Interviewer: What surface does this nanobody cover on its target, an acyl carrier protein from Streptosporangiaceae?

The target sequence is: MDESRASIAAVISCTVAQVTGRESPREDPHLNLLDDFGVDSLALLEVVEILEKRFQVTIPDEDTGQMRTLGDLMSVLQRLTDPTSLRHR

The starting binder is: EVQLVESGGGLVQPGGSLRLSCAASGYTSSIRITGWYRQAPGKGREFVAAILRSGRAGYADSVKGRFTISRDNSKNTVYLQMNSLRAEDTAVYYCAARVRNERSTTYWGQGTQVTVSS

Folding the sequences together gives this model.
Amino acid sequence: MDESRASIAAVISCTVAQVTGRESPREDPHLNLLDDFGVDSLALLEVVEILEKRFQVTIPDEDTGQMRTLGDLMSVLQRLTDPTSLRHR
Amino acid sequence: EVQLVESGGGLVQPGGSLRLSCAASGYTSSIRITGWYRQAPGKGREFVAAILRSGRAGYADSVKGRFTISRDNSKNTVYLQMNSLRAEDTAVYYCAARVRNERSTTYWGQGTQVTVSS
């Protein structure tokens, strides 16, 4: 659980850095993907595709369209990869 | 470095259709994603649609079901098919692309005007 969350945050930071060419972001869930990391709509689609392949999940288009912060991205991945989230809900 | 040239804009009646083209030149093999933004007078630039190298496409909610993005790799060209056009779609449409290993750089075209008027 805690290891999985830390791993998710690290992979997100690496992925954002890879896509944007910037330094890996601080793991502050309130930081804005666009304003603080330069993740515009094009970059977000790239980040999402990389993360889907890495975590072997499908991120719904609705979630992608509503993501604004690092915390939003972390929360979606935590939900999709959390064993307790996979129980019929 | 990549150059993008838009074409296909024009005047159309509500309910009509237009197809925009974005022709890419330069280091086009390094393009990871190409997309369209639009900007109406007095408003901010709004995401419209994008297509990844993989072929996956994404759309703004306001255009889903009406607009289709596609790519012809043999021509290094991305298309935006716009159907069921509305007055609200009136804007300058910009092609944008991101390339591998470039820091925070989005390449932009010069824009093509789309006007939907009754």

Designer: A mostly helical patch, where the target's hydrophobic Leu42 and Leu45 sit beside acidic Glu46, Glu49, Glu52 and Asp61. Numbering runs sequentially along each chain, without an antibody scheme. All structures and binding effects here are computed, not measured, and may be mistaken.

Interviewer: With A50N and R98K, does the binder become less sticky?

Designer: Yes, far less sticky in the prediction. The binder's Ala50 in CDR2 rests against target Leu42, while Arg98 in CDR3 touches target Leu42 and Ala43, pairs with Glu46 and hydrogen-bonds to the Val19 backbone. The variant has no reliable placement, so keeping the positive charge is not enough in this pair.

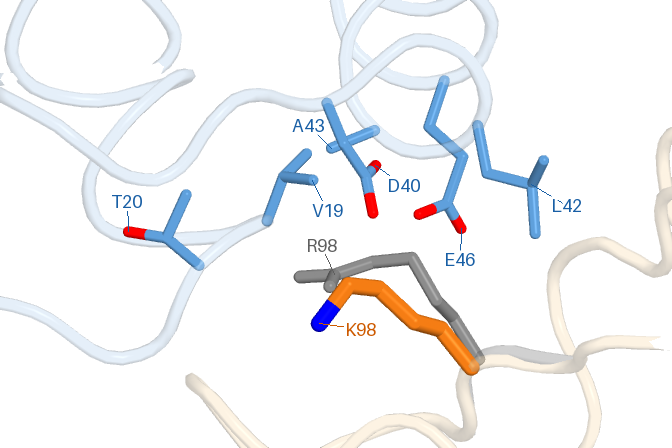
R98K is overlaid on the earlier pose, with the old side chain gray, the new one orange, and target residues including Val19, Leu42 and Glu46 blue. Here and below, any dashes link polar atoms that lie close in one sampled model; only those that persist from model to model count as bonds in the text.

Interviewer: Is the G35I, L52N, R98N variant tighter or looser than the best design so far?

Designer: Much looser, as modelled. Besides changing Arg98, it removes the binder's Leu52, which lies across target Leu45, Glu46 and Glu49, and enlarges Gly35 near target Leu42. No convincing complex forms, perhaps because asparagines cover hydrophobic surface poorly.

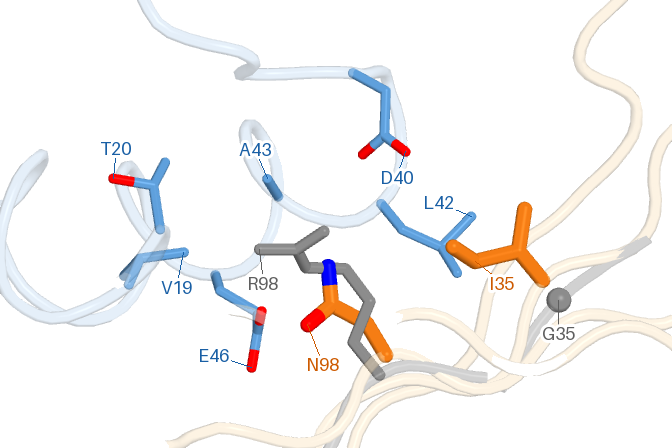
R98N and G35I are overlaid on the earlier pose near target Val19, Leu42 and Glu46.

Interviewer: True or false: R32D with I33L would boost affinity.

Designer: False; predicted affinity drops sharply, and the placement becomes uncertain. In the binder's CDR1, Arg32 forms a salt bridge with target Glu46, and Ile33 touches Leu42, Leu45 and Glu46. Aspartate probably repels that glutamate, though the reshaped neighbor may contribute.

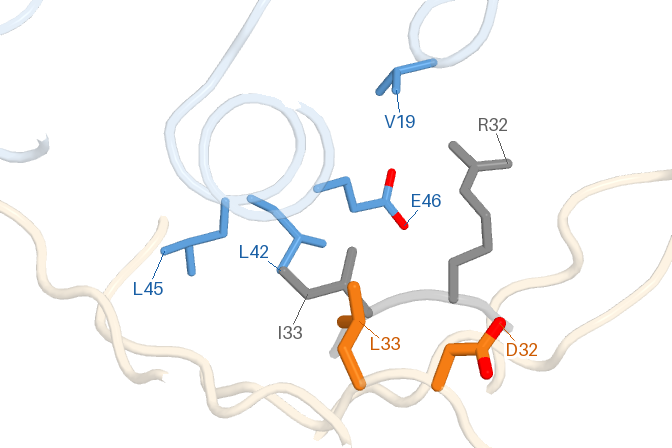
I33L and R32D appear beside target Leu42, Leu45 and Glu46.

Interviewer: Do A96F, A97R and R98H make it less sticky?

Designer: Yes, much less, by prediction. Both CDR3 alanines only graze target Leu42. Large side chains there may crowd the interface just as Arg98 is removed, and no dependable fit emerges.

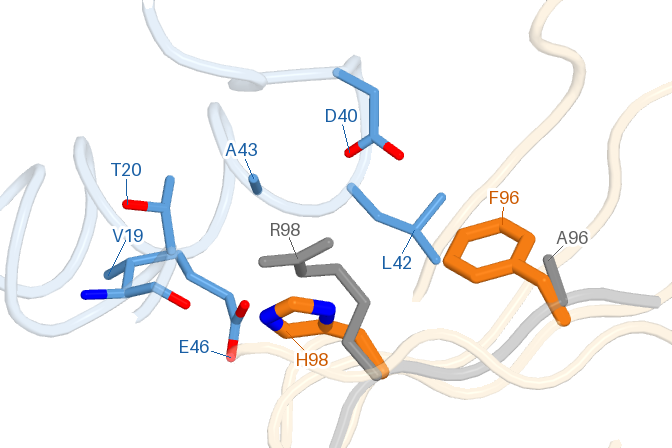
R98H and A96F are overlaid on the earlier pose near target Asp40, Leu42 and Ala43.

Interviewer: Tighter or looser with R56G and R98K?

Designer: Far looser is the expectation, with no settled binding position. Glycine cannot make the salt bridges from the binder's Arg56 to target Glu52 and Asp61, but that loss cannot be separated from R98K.

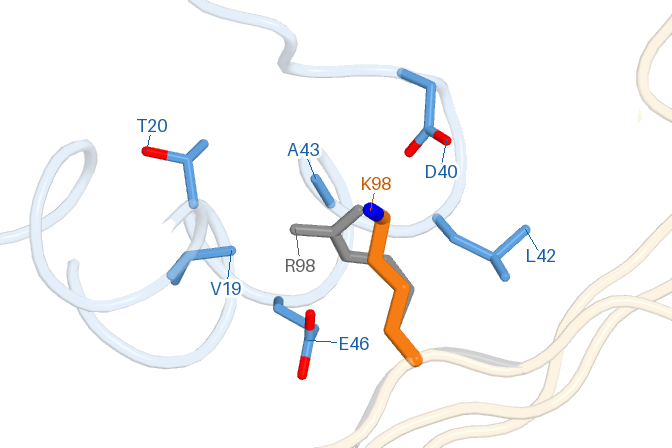
R98K is overlaid on the earlier pose near target Val19, Ala43 and Glu46.

Interviewer: True or false: L52I with S104L would raise affinity.

Designer: False; computed affinity falls steeply. Isoleucine branches closer to the backbone than the binder's Leu52 and may fit the target helix poorly, while Ser104, lightly touching target Thr20, becomes bulky and nonpolar. Without a trustworthy complex, either could be responsible.

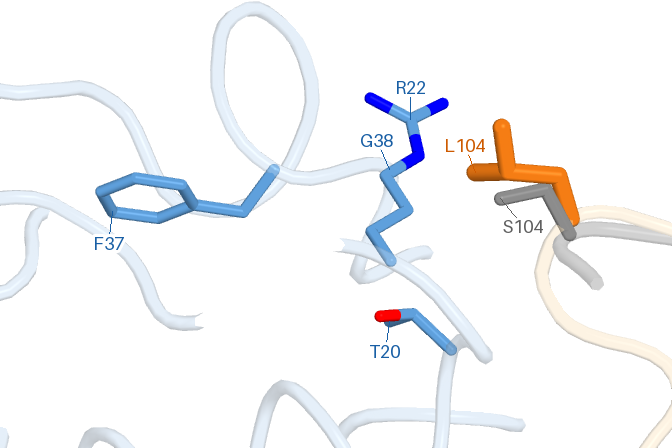
S104L is overlaid on the earlier pose near target Thr20, Arg22 and Phe37.

Interviewer: Is the binder less sticky with A96N and S104R?

Designer: Yes, it is predicted to be less sticky. Its Asn96 still only brushes target Leu42, and Arg104 gains a hydrogen bond to the target's Gln18 backbone. Binder Arg56 also reaches Leu45, but Arg98 trades its bonds to target Val19 and Glu46 for a salt bridge with Asp40, possibly a poor exchange. The start remains the best design so far.

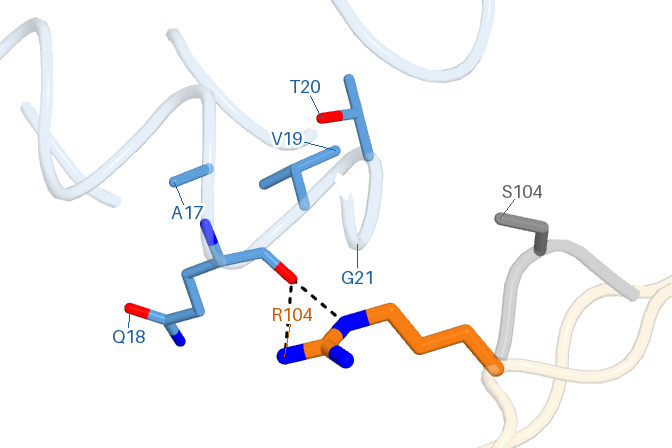
S104R appears near target Gln18 and Thr20, with the old binder overlaid on the new pose.

Interviewer: Is the A96W, E102L, T106K variant tighter or looser?

Designer: Much looser, as predicted, and it cannot be placed reliably. In CDR3, Ala96 and Thr106 skim target Leu42 and Asp40 respectively, while Glu102 has no steady partner. Tryptophan may simply be too large.

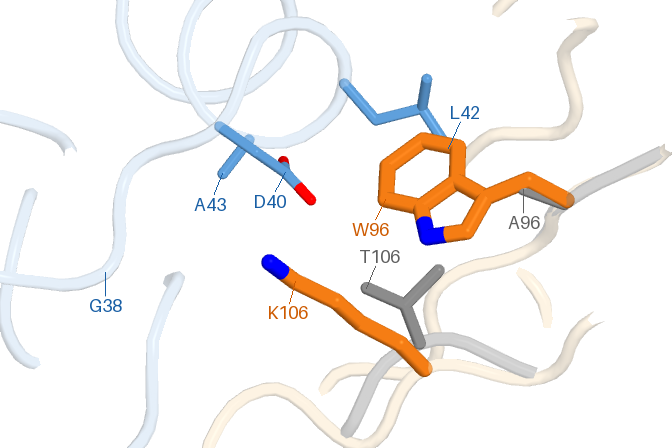
A96W and T106K are overlaid on the earlier pose near target Asp40 and Leu42.

Interviewer: True or false: I33V, G58K and R98F would boost affinity.

Designer: True, predicted affinity goes up, and all three carry forward. The binder's Phe98 gives up arginine's polar bonds but covers target Val19, Leu42 and Ala43, while the smaller Val33 keeps only Leu42. Where glycine hardly reached, Lys58 in CDR2 lies along target Leu45 and pairs with Asp61.

Framework Lys64 also pairs with Asp61 as Arg56 lets go, and binder Tyr37 and Arg100 gain hydrogen bonds to target Ser41 and Gln18. Hydrophobic cover and charge pairing plausibly both help, but no single replacement earns the credit.

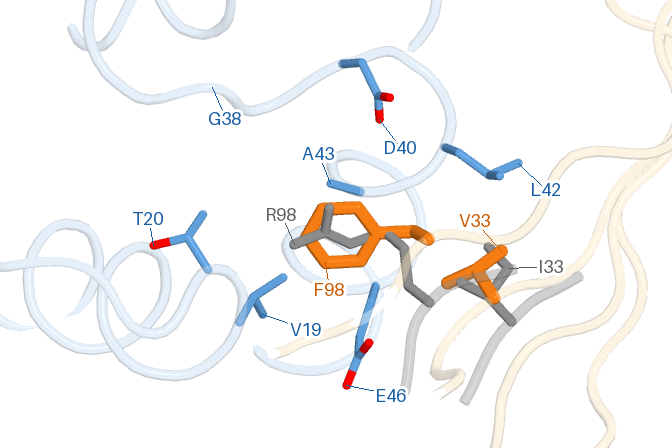
R98F and I33V appear beside target Val19, Leu42, Ala43 and Glu46.

Interviewer: Do L52V, S54D and R100W make that design less sticky?

Designer: Yes, far less in the model, with no clear binding position. Binder Ser54 hydrogen-bonds to target Glu49, which aspartate would probably repel. Valine shortens the side chain facing target Leu45, and tryptophan replaces the arginine that bonds to the Gln18 backbone.

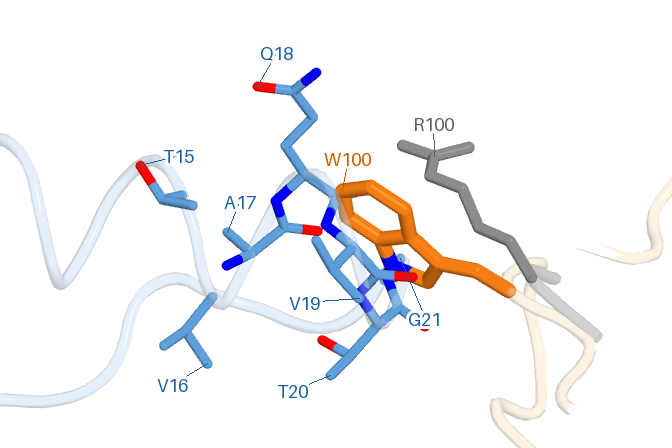
R100W is overlaid on the earlier pose near target Gln18, Val19 and Gly21.

Interviewer: Tighter or looser with A50R, K58H and Y59D?

Designer: Far looser, the prediction says, and no credible complex appears. Arginine may not fit Ala50's space by target Leu42 and Leu45. Near target Asp61, the binder loses a lysine and gains an acid, which likely turns attraction toward repulsion.

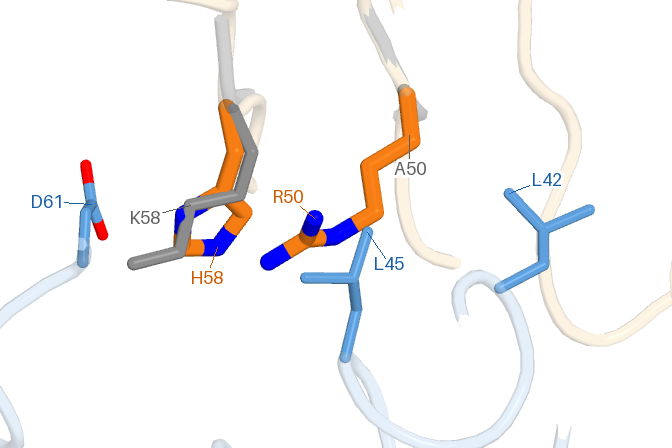
A50R and K58H are overlaid on the earlier pose near target Leu42, Leu45 and Asp61.

Interviewer: True or false: Y59F with R103I would improve affinity.

Designer: True, modelled affinity rises, and both join the best design so far. Binder position 103 loses a backbone hydrogen bond to target Arg22, and position 59 its faint touch on Asp61. However, neighboring Ser104 now hydrogen-bonds to the backbones of target Val19 and Thr20. The benefit may be indirect, through a better-seated CDR3.

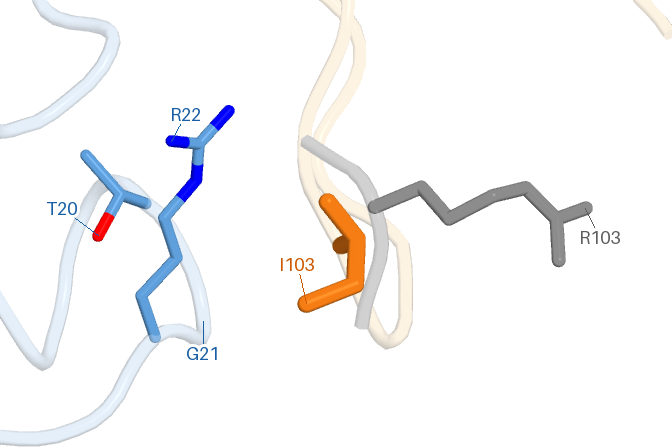
R103I appears beside target Thr20, Gly21 and Arg22.

Interviewer: With V33K and E102H, does it become less sticky?

Designer: Yes, predicted stickiness drops greatly, leaving the placement unresolved. Binder Val33 sits against target Leu42, where burying a charge is probably costly. Glu102 only skims target Thr20 and Gly21, so its contacts explain little.

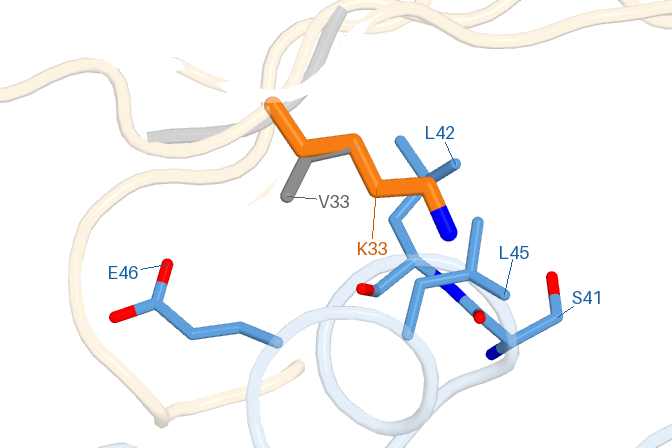
V33K is overlaid on the earlier pose near target Leu42, Leu45 and Glu46.

Interviewer: Is the K58Y, F98Y variant tighter or looser?

Designer: Much looser, as computed. The binder's Tyr98 keeps phenylalanine's contacts and adds a hydrogen bond to the target's Val19 backbone. Tyr58 touches target Leu45 and Asp61 but loses the salt bridge, although Arg56 regains one there. The lost charge or a partly buried hydroxyl may outweigh the gains.

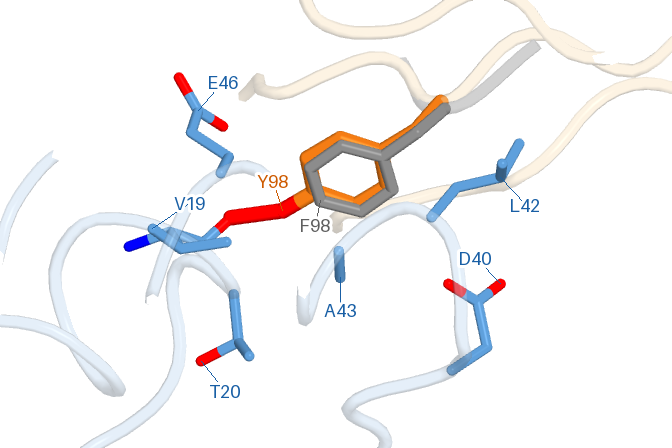
F98Y appears beside target Val19, Leu42 and Ala43.

Interviewer: True or false: S30G, K58W and F98Y would boost affinity.

Designer: False; expected affinity goes down. Binder Trp58 covers target Leu45 and offers Asp61 a hydrogen bond instead of a salt bridge. Tyr98 again bonds to target Val19, Tyr37 loses its bond to target Ser41, and position 30 has no steady contact either way. Again, new hydrogen bonds seem not to repay the losses.

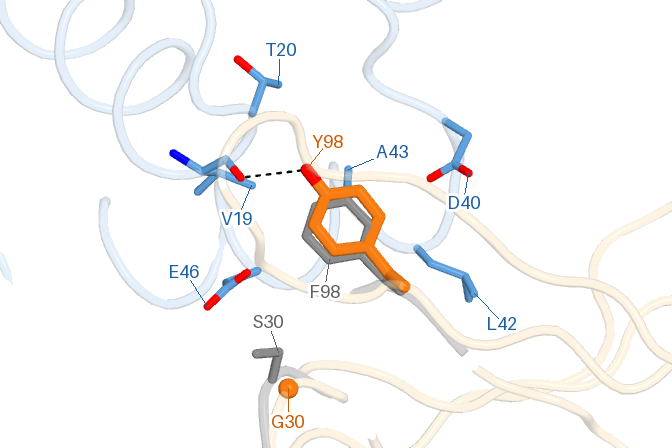
F98Y and S30G are shown with target Val19, Leu42 and Ala43.

Interviewer: Do F98L and N101E leave the binder less sticky?

Designer: No, it is predicted to become stickier, and both are kept. Its Leu98 holds target Leu42 and Ala43 but gives up Val19, while position 101 has no stable partner before or after. The contacts do not explain the gain.

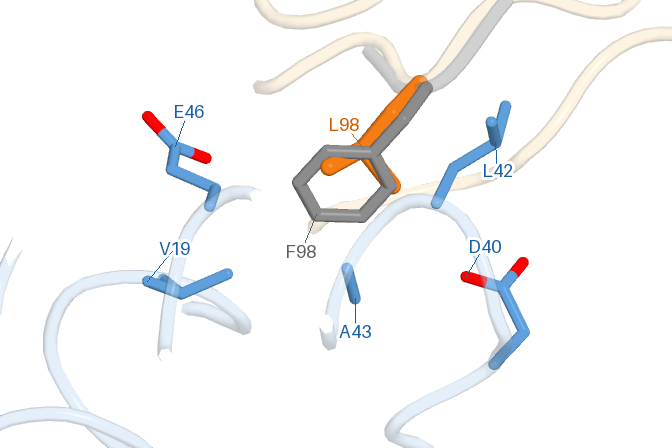
F98L appears beside target Val19, Leu42 and Ala43.

Interviewer: Tighter or looser with V33F and R56V?

Designer: Far looser by prediction, with no dependable placement. Phenylalanine may overfill the space where binder Val33 meets target Leu42, and valine cannot reproduce Arg56's salt bridge with target Glu52.

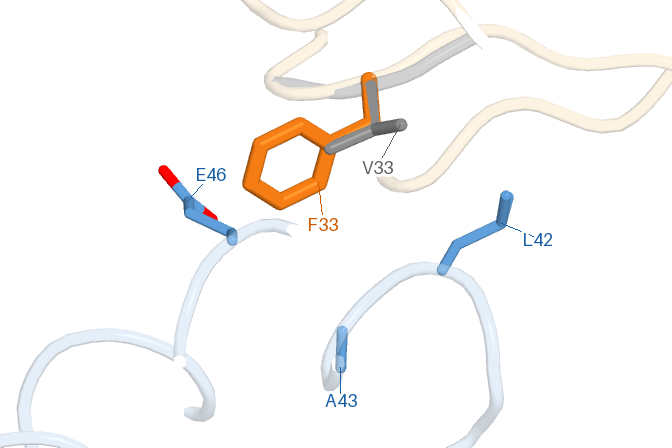
V33F is overlaid on the earlier pose near target Leu42, Ala43 and Glu46.

Interviewer: Which design is best overall?

Designer: The one carrying I33V, G58K, Y59F, R98L, N101E and R103I. It is predicted to bind far better than the start, with a confidently modelled interface.

Its sequence is: EVQLVESGGGLVQPGGSLRLSCAASGYTSSIRVTGWYRQAPGKGREFVAAILRSGRAKFADSVKGRFTISRDNSKNTVYLQMNSLRAEDTAVYYCAALVREEISTTYWGQGTQVTVSS

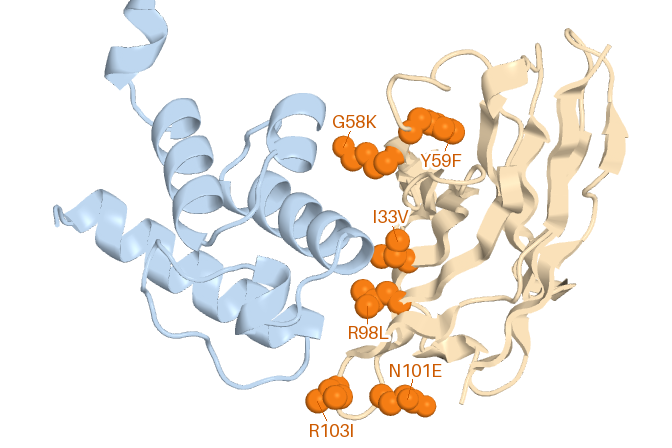
The final complex shows the target in pale blue and the binder in pale orange, with side chains that differ from the start as orange spheres.

Interviewer: What does this target want from a binder?

Designer: The predictions favor a hydrophobic center with positive charges around it. The binder's Val33, Tyr37 and Leu98 cover target Leu42, while Phe47, Leu52 and Lys58 cover Leu45. Among the target's acids, Glu46 takes binder Arg32, Glu52 takes Arg56, and Asp61 takes Lys58 and Lys64. Hydrogen bonds complete the edge: binder Tyr37, Ser54 and Thr106 reach target Ser41, Glu49 and Asp40 respectively, and Arg100 and Ser104 hold the target backbone from Gln18 to Thr20.

They disfavor variants that put acids opposite the target's acids, remove the charge at binder position 56 or 58, or place large or charged side chains at 33, 50 or 96. At 98, the favored designs carry leucine or phenylalanine. Every variant combines replacements, so these preferences for individual positions remain inferences.